# Design review: an antibody Fv against a DUF1805 domain-containing protein

The target is a DUF1805 domain-containing protein, and the sequence used here may represent a single domain of it.

Target sequence: MTETEVHLKGGIGRGIVIPAGPVNLVAVIAARGMVGCGAFDVDALQNFTYPAAKVKPASGPSIQTIDDLLAGTIKSANQAAAALGVREGQTGREALDLLSAN

Starting Fv: VH: QITLKESGPTLVKPTQTLTLTCTVSGFSVANYLMNWIRQPPGKALEWLGVIYILGNTEYNAAFMSRLTITKDNSKNQVVLTMNNMDPVDTATYYCARALKKAPSFSLDYWGQGTLVTVSS VL: DIQMTQSPSSLSASVGDRVTITCKASQDVSNYLAWYQQKPGKAPKLLIYDASKLETGVPDRFSGSGYGTDFTFTISSLQPEDIATYFCQQSYSSPFTFGQGTKLEIK

A model of the two together, with the target as the first chain:
Amino acid sequence: MTETEVHLKGGIGRGIVIPAGPVNLVAVIAARGMVGCGAFDVDALQNFTYPAAKVKPASGPSIQTIDDLLAGTIKSANQAAAALGVREGQTGREALDLLSAN
Amino acid sequence: QITLKESGPTLVKPTQTLTLTCTVSGFSVANYLMNWIRQPPGKALEWLGVIYILGNTEYNAAFMSRLTITKDNSKNQVVLTMNNMDPVDTATYYCARALKKAPSFSLDYWGQGTLVTVSS
Amino acid sequence: DIQMTQSPSSLSASVGDRVTITCKASQDVSNYLAWYQQKPGKAPKLLIYDASKLETGVPDRFSGSGYGTDFTFTISSLQPEDIATYFCQQSYSSPFTFGQGTKLEIK
Repeated sequence: MTETEVHLKGGIGRGIVIPAGPVNLVAVIAARGMVGCGAFDVDALQNFTYPAAKVKPASGPSIQTIDDLLAGTIKSANQAAAALGVREGQTGREALDLLSAN
Repeated sequence: QITLKESGPTLVKPTQTLTLTCTVSGFSVANYLMNWIRQPPGKALEWLGVIYILGNTEYNAAFMSRLTITKDNSKNQVVLTMNNMDPVDTATYYCARALKKAPSFSLDYWGQGTLVTVSS
Repeated sequence: DIQMTQSPSSLSASVGDRVTITCKASQDVSNYLAWYQQKPGKAPKLLIYDASKLETGVPDRFSGSGYGTDFTFTISSLQPEDIATYFCQQSYSSPFTFGQGTKLEIK
């Protein structure tokens, strides 16, 4: 598992990559919520009112790196994330910038 | 119990600035997305804009050059300001809140609306 | 802007009839589609959100279905109090556009 700093408009996010056999579980955690790869259950996180969204790849078959996630396209966002302005069609970086506001 | 009420002038002259205040009771505007919508007489509803939880806004691009939405959480009020009014802006203006149950902007409570007439 | 086209623009039906109204989006809006009822001189009332979910307190004779671009609103058994104009709204992409409405009358 690796953790890196991700520089966002509102502050530093935590980039996390967990190797899981042939794929990686990839996420960035910002001050108010997170963006993850397609493996994350953003609707389950809504049960805790935690802002969450997931991306699909901008190119290629999957999200493997933090850079893939930042360039990815938001596929879905839960209500808590939508309340902060996160929507389908944004890049992962745009969504994380909204989630980085303090 | 939940009420939204639009208040402000009902007659505005061309080029003047319209200011409408939505006063809310039964819930806090700090916790809900608040929207402004208008309906010209006999025409379809037009979405004007939304103010998000943290005060950031999104406007219909057709109006964004002359439209400002603000809120005051302590007064439980949302304010629409629209510059350079024209007779085509004659409409009933509504404030409405967005539903919290889903990641959508469906509007579950609306104010009664206020007719604003723009004429000389 | 995403155009929302409703059909029909008006219709007349008898009490007990099944009524169907359609809404077509010019672009994919996923399930970000709501249906509203507006009675004369009144503000709109939300009936259906997320294309198919019934808002609290709305009778179950109202229903919605669809995904993407083609959406259907149905009243399974028309009641006298259902006289109103009905319209859809997409909330997928700004501006969050409305259909022009369907005026429903009772014969």

The site centers on a helix bearing Gln79, Ala82, Ala83 and Leu84, followed by a loop with Gly85, Arg87 and Glu88. Target residues Arg32, Ala77, Asn78, Leu98 and Ala101 complete it, giving a small nonpolar patch with polar and charged neighbors.

Binder residues are labeled VH or VL and numbered sequentially along each chain, not by an antibody scheme. Each variant is made from and compared with the baseline, the best design so far. All structures and binding outcomes here are computed predictions, and none has been measured in an assay.

## 1. VH proline 103 to tyrosine

The edit modeled here is VH proline 103 to tyrosine, and it appears to impair binding. In CDR-H3, the proline only grazes target Ala77, Asn78, Gln79 and Ala82. The tyrosine variant cannot be placed reliably on the target, so its contacts are unknown. Proline restricts the backbone, and its value may lie in shaping the loop.

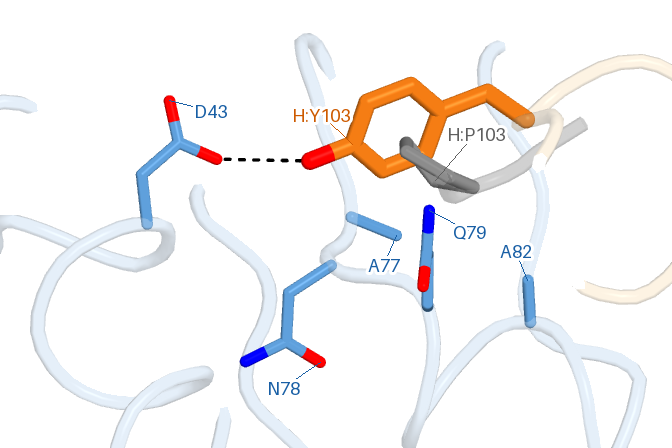
VH proline 103 to tyrosine near target Ala77, Asn78, Gln79 and Ala82, with the old side chain gray, the new one orange and target residues blue. Each close-up shows one of several predicted models, with close polar atoms joined by dashes; some don't hold up in repeat predictions, and the text doesn't count them.

## 2. VH leucine 54 to tyrosine

In the VH leucine 54 to tyrosine variant, the predicted interaction weakens. This CDR-H2 leucine rests against target Arg32 and Leu84, whereas the variant has no dependable binding geometry. A longer, rigid ring with a polar tip may fit that surface less well.

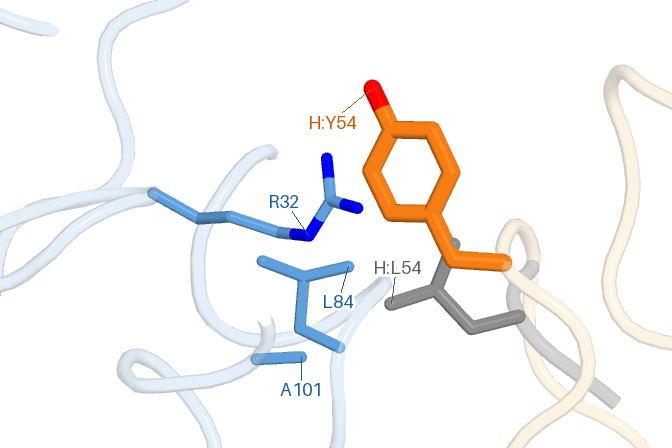
VH leucine 54 to tyrosine, with target Arg32, Leu84 and Ala101.

## 3. VH glutamate 58 to glutamine

With VH glutamate 58 to glutamine, the modeled association seems to deteriorate. The glutamate, in CDR-H2, forms a salt bridge with target Arg87. Glutamine has a similar size but no charge. Its placement is uncertain, so the contacts cannot show whether the cost comes from losing the bridge or from introducing glutamine itself.

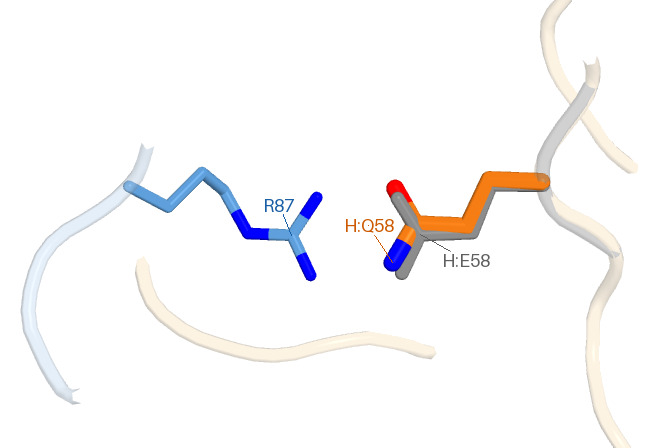
VH glutamate 58 to glutamine beside target Arg87, with the variant laid onto the baseline's pose.

## 4. VH proline 103 to leucine

VH proline 103 to leucine brings predicted binding down against the baseline. The proline's light contacts around target Gln79 give way to an unresolved arrangement. Since an aliphatic replacement and an aromatic one both fare poorly, proline's compactness or backbone constraint probably matters more than added nonpolar surface.

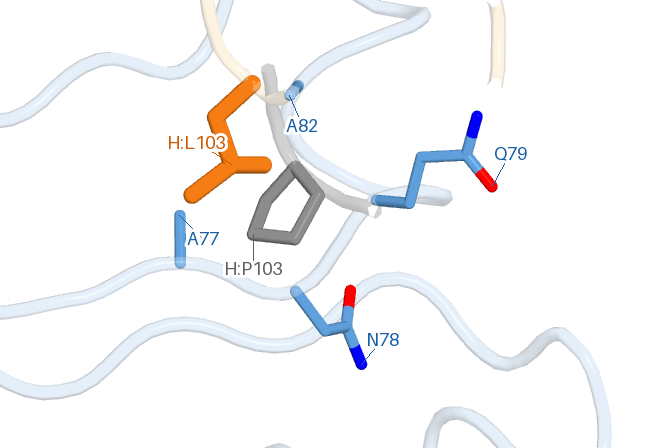
VH proline 103 to leucine, with target Ala77, Asn78, Gln79 and Ala82.

## 5. VH asparagine 56 to arginine

This variant models VH asparagine 56 to arginine, which appears to impair binding. The CDR-H2 asparagine lies just within reach of target Leu84 and Leu98, and no trustworthy complex emerges with arginine. A long, positive side chain may be hard to accommodate beside these leucines.

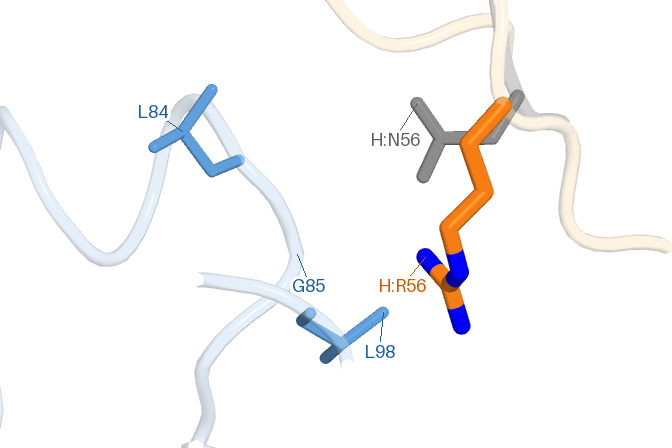
VH asparagine 56 to arginine, with target Leu84, Gly85 and Leu98.

## 6. VH glutamate 58 to aspartate and proline 103 to serine

In the variant combining VH glutamate 58 to aspartate and proline 103 to serine, the predicted interaction weakens. Aspartate shortens the side chain that reaches target Arg87, while serine frees the backbone near target Asn78 and Gln79. The new contacts are uncertain, and neither edit can be blamed alone.

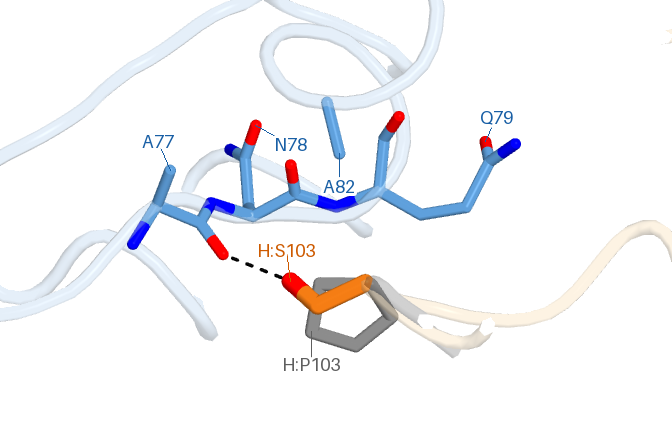
VH proline 103 to serine, with target Ala77, Asn78, Gln79 and Ala82.

## 7. VH alanine 102 to serine

With VH alanine 102 to serine, the modeled association seems to improve. This CDR-H3 position only brushes target Gln79 before and after, so its contacts do not explain the gain. A small hydroxyl group may suit the polar surroundings or influence the loop's shape. VH Ser102 joins the baseline.

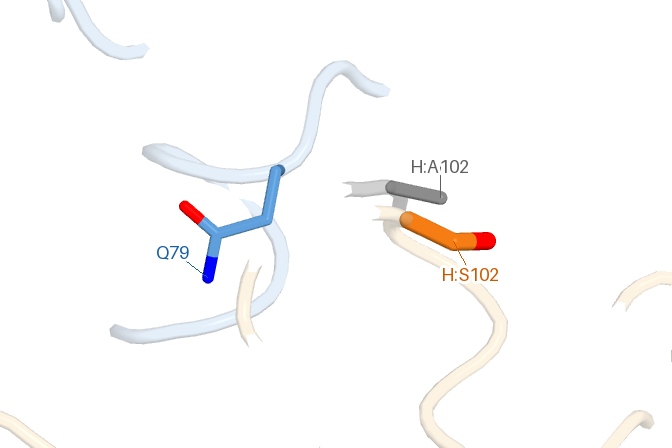
VH alanine 102 to serine, with target Gln79.

## 8. VH asparagine 56 to tyrosine and serine 102 to threonine

VH asparagine 56 to tyrosine with serine 102 to threonine sends predicted binding far below the baseline. In this baseline, VH Asn56 hydrogen-bonds to the backbone of target Leu84, and VH Ser102 skims target Gln79. The variant has no reliable placement. Tyrosine may be too large to preserve that hydrogen bond, but threonine's added branch could also contribute.

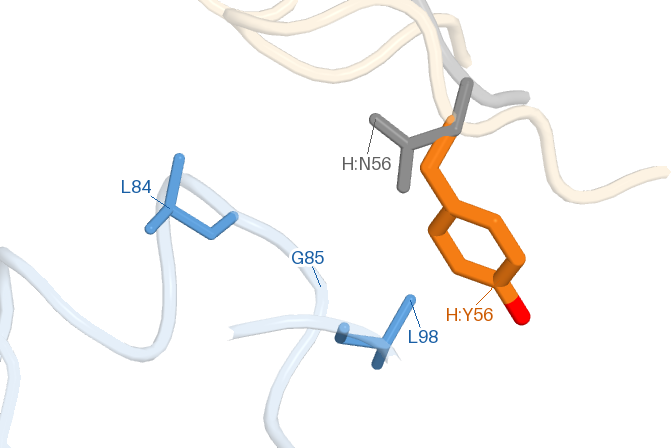
VH asparagine 56 to tyrosine, with target Leu84, Gly85 and Leu98.

## 9. VH leucine 33 to isoleucine and asparagine 56 to aspartate

Modeled together, VH leucine 33 to isoleucine and asparagine 56 to aspartate appear to impair binding severely. The CDR-H1 leucine sits against target Ala83 and the asparagine bonds to the target Leu84 backbone, but the variant's interface is unresolved. Aspartate lacks asparagine's side-chain hydrogen-bond donor, and isoleucine branches closer to the backbone. Either difference could be responsible.

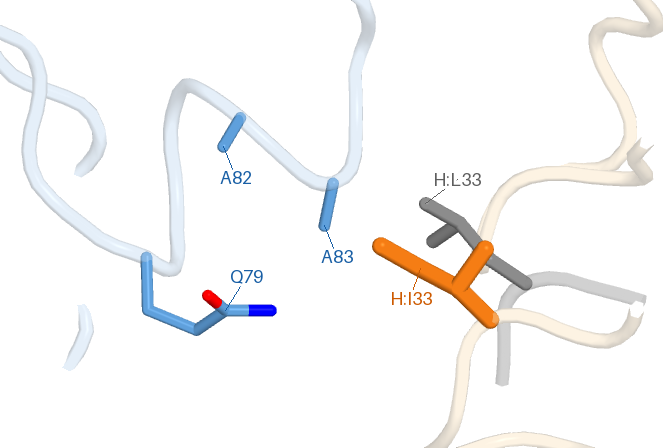
VH leucine 33 to isoleucine, with target Gln79, Ala82 and Ala83.

## 10. VH tyrosine 52 to phenylalanine and leucine 54 to valine

In the variant with VH tyrosine 52 to phenylalanine and leucine 54 to valine, the predicted interaction weakens greatly. The CDR-H2 tyrosine covers target Leu84 and Gly85 and hydrogen-bonds to target Arg87. Phenylalanine removes its hydroxyl, while valine has less reach than leucine toward target Arg32 and Leu84. Both losses are plausible causes, though no dependable structure or single edit separates them.

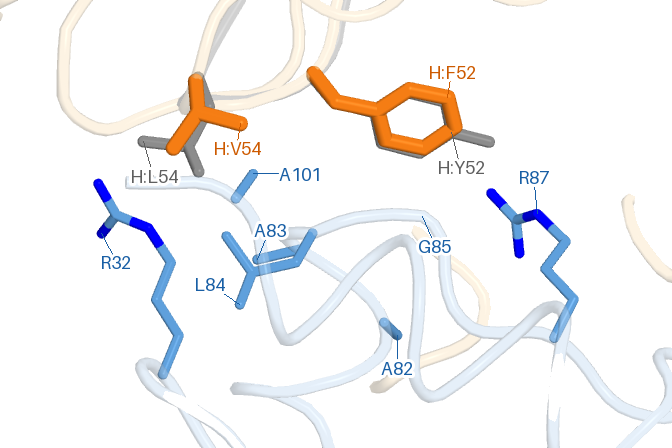
VH tyrosine 52 to phenylalanine and leucine 54 to valine, with target Arg32, Leu84, Gly85 and Arg87.

## 11. VH leucine 54 to lysine

With VH leucine 54 to lysine, the modeled association seems to deteriorate sharply. Leucine's fit against target Arg32 and Leu84 is replaced by an uncertain arrangement. Lysine would bring positive charge near the arginine and give up a branched nonpolar tip, both probably unfavorable here.

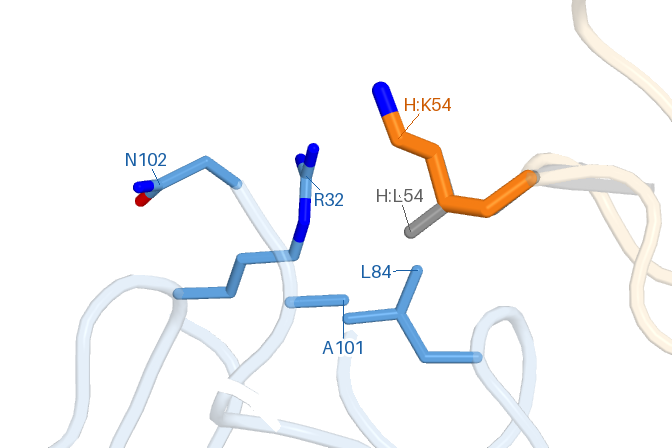
VH leucine 54 to lysine, with target Arg32, Leu84, Ala101 and Asn102.

## 12. VL tyrosine 32 to glutamate

VL tyrosine 32 to glutamate leaves predicted binding far below the baseline. This CDR-L1 tyrosine hydrogen-bonds to target Glu88, and the variant cannot be positioned with confidence. The likely difficulty is that a neutral hydrogen-bond donor becomes a negative charge facing another negative charge.

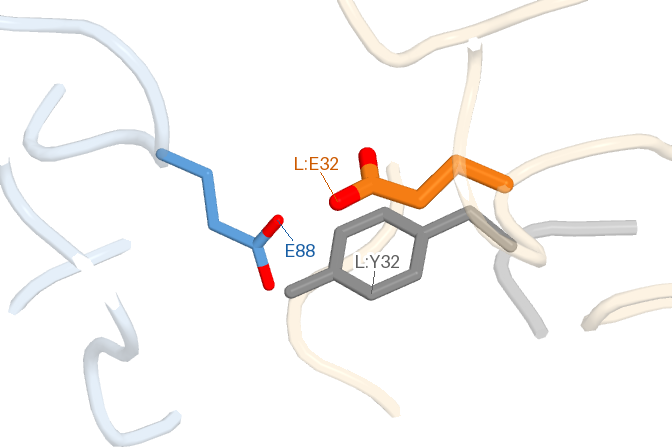
VL tyrosine 32 to glutamate, with target Glu88.

## 13. VH leucine 33 to valine and isoleucine 53 to leucine

The edits modeled here are VH leucine 33 to valine and isoleucine 53 to leucine, and they appear to enhance binding greatly. Valine keeps the CDR-H1 contact with target Ala83. In CDR-H2, leucine retains both the packing and the backbone-to-backbone hydrogen bond with target Ala83, and also reaches target Leu84. The reshaped pair may fit the helix more closely, although neither edit is tested alone. Both enter the baseline.

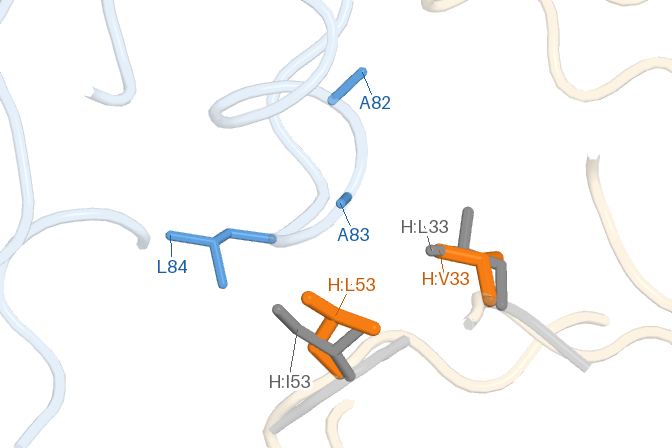
VH isoleucine 53 to leucine and leucine 33 to valine, with target Ala82, Ala83 and Leu84.

## 14. VH phenylalanine 105 to leucine

In the VH phenylalanine 105 to leucine variant, the predicted interaction strengthens. Both side chains meet target Ala82 from CDR-H3, so no new contact accounts for the gain. A smaller, more flexible nonpolar group may settle more easily against the helix. VH Leu105 is carried forward.

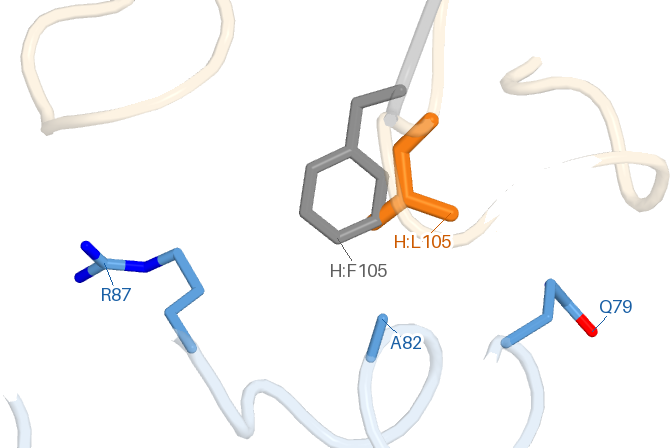
VH phenylalanine 105 to leucine, with target Gln79, Ala82 and Arg87.

## 15. VH serine 102 to tyrosine

With VH serine 102 to tyrosine, the modeled association seems to deteriorate steeply. Where serine grazes target Gln79, tyrosine lies across Gln79, Ala82 and Ala83, and VL Tyr32 regains a hydrogen bond to target Glu88 that this baseline lacks. However, VH Leu53 loses its packing with target Leu84, VH Lys100 with target Gln79, and VH Pro103 with target Asn78. The large ring seems to make its contacts at the expense of the wider fit.

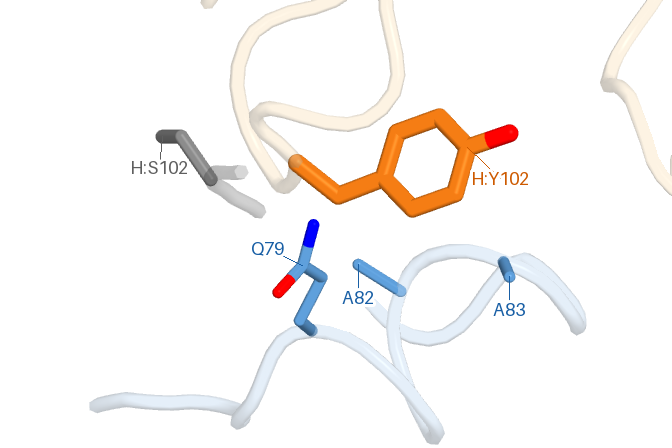
VH serine 102 to tyrosine, with target Gln79, Ala82 and Ala83.

## 16. VH glutamate 58 to threonine and lysine 100 to threonine

VH glutamate 58 to threonine with lysine 100 to threonine leaves predicted binding about level. VH Thr58 loses the salt bridge to target Arg87 and finds no consistent partner. In CDR-H3, VH Thr100 only skims target Gln79, where lysine packs closely. A new backbone hydrogen bond between VL Ser91 and target Arg87 may compensate. The bridge therefore seems dispensable in this combination, and the baseline stays unchanged.

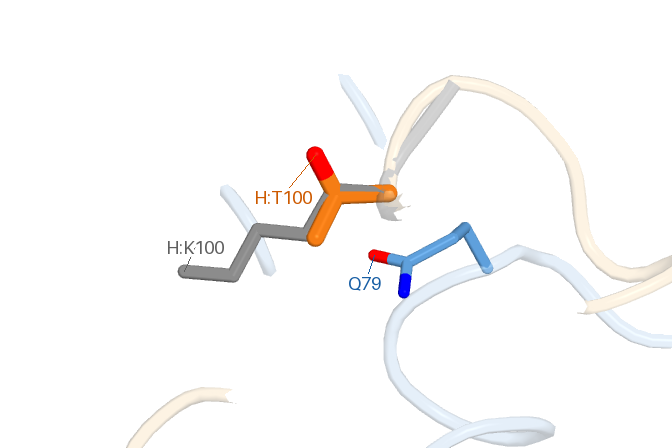
VH lysine 100 to threonine, with target Gln79.

## 17. VH leucine 54 to tryptophan and lysine 100 to histidine

This variant models VH leucine 54 to tryptophan and lysine 100 to histidine, which together appear to impair binding. Tryptophan still meets target Arg32 and Leu84 but loses the contact leucine now makes with target Ala101. Histidine has only a glancing contact with target Gln79 in place of lysine's packing. Either loss may contribute, and neither edit is kept.

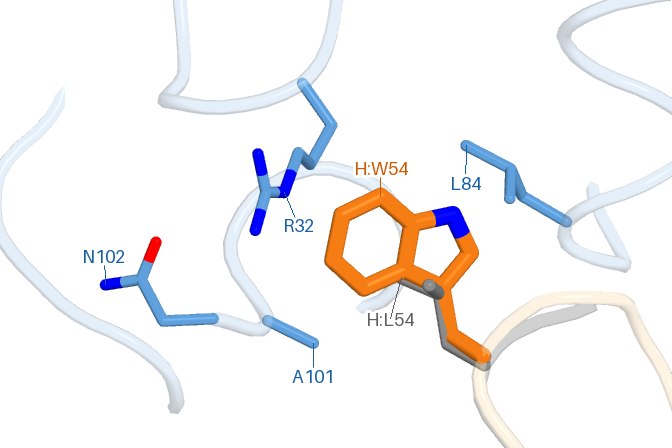
VH leucine 54 to tryptophan, with target Arg32, Leu84, Ala101 and Asn102.

## The resulting design

The best design is variant 14, predicted to bind far better than the start. It carries VH Val33, Leu53, Ser102 and Leu105, with VL unchanged, and its interface is modeled with confidence.

Final Fv: VH: QITLKESGPTLVKPTQTLTLTCTVSGFSVANYVMNWIRQPPGKALEWLGVIYLLGNTEYNAAFMSRLTITKDNSKNQVVLTMNNMDPVDTATYYCARALKKSPSLSLDYWGQGTLVTVSS VL: DIQMTQSPSSLSASVGDRVTITCKASQDVSNYLAWYQQKPGKAPKLLIYDASKLETGVPDRFSGSGYGTDFTFTISSLQPEDIATYFCQQSYSSPFTFGQGTKLEIK

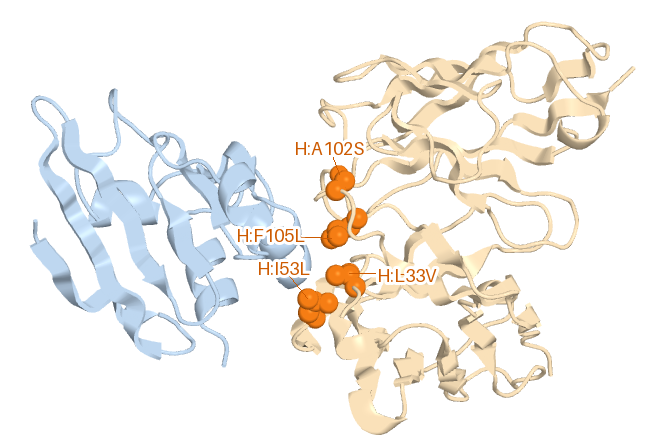
The whole final complex, with the target pale blue, the binder pale orange and side chains that differ from the start as orange spheres.

## What this target wants from a binder

The predictions favor modestly sized aliphatic side chains around the target helix: VH Val33 against Ala83, VH Leu53 against Ala83 and Leu84, and VH Leu105 against Ala82. VH Leu54 spans target Arg32, Leu84 and Ala101, and every variant replacing it ranks lower.

Polar contacts accompany this packing. The VH Leu53 backbone bonds to that of target Ala83, and VH Asn56 to that of target Leu84. VH Tyr52 covers target Ala83 through Gly85. Target Arg87 meets VL Phe96 and forms a salt bridge with VH Glu58, although one combination does about as well without the bridge. Target Glu88 takes a hydrogen bond from VL Tyr92.

In CDR-H3, the predictions favor a small serine at VH 102 and proline at VH 103, near target Asn78 and Gln79. VH Lys100 lies against target Gln79 but appears replaceable in at least one combination.

The predictions argue against positive charge at VH 54 or 56, negative charge at VL 32, and bulky rings at VH 54, 102 or 103. On this site, they favor preserving the fit of the whole interface over adding contacts with a larger side chain.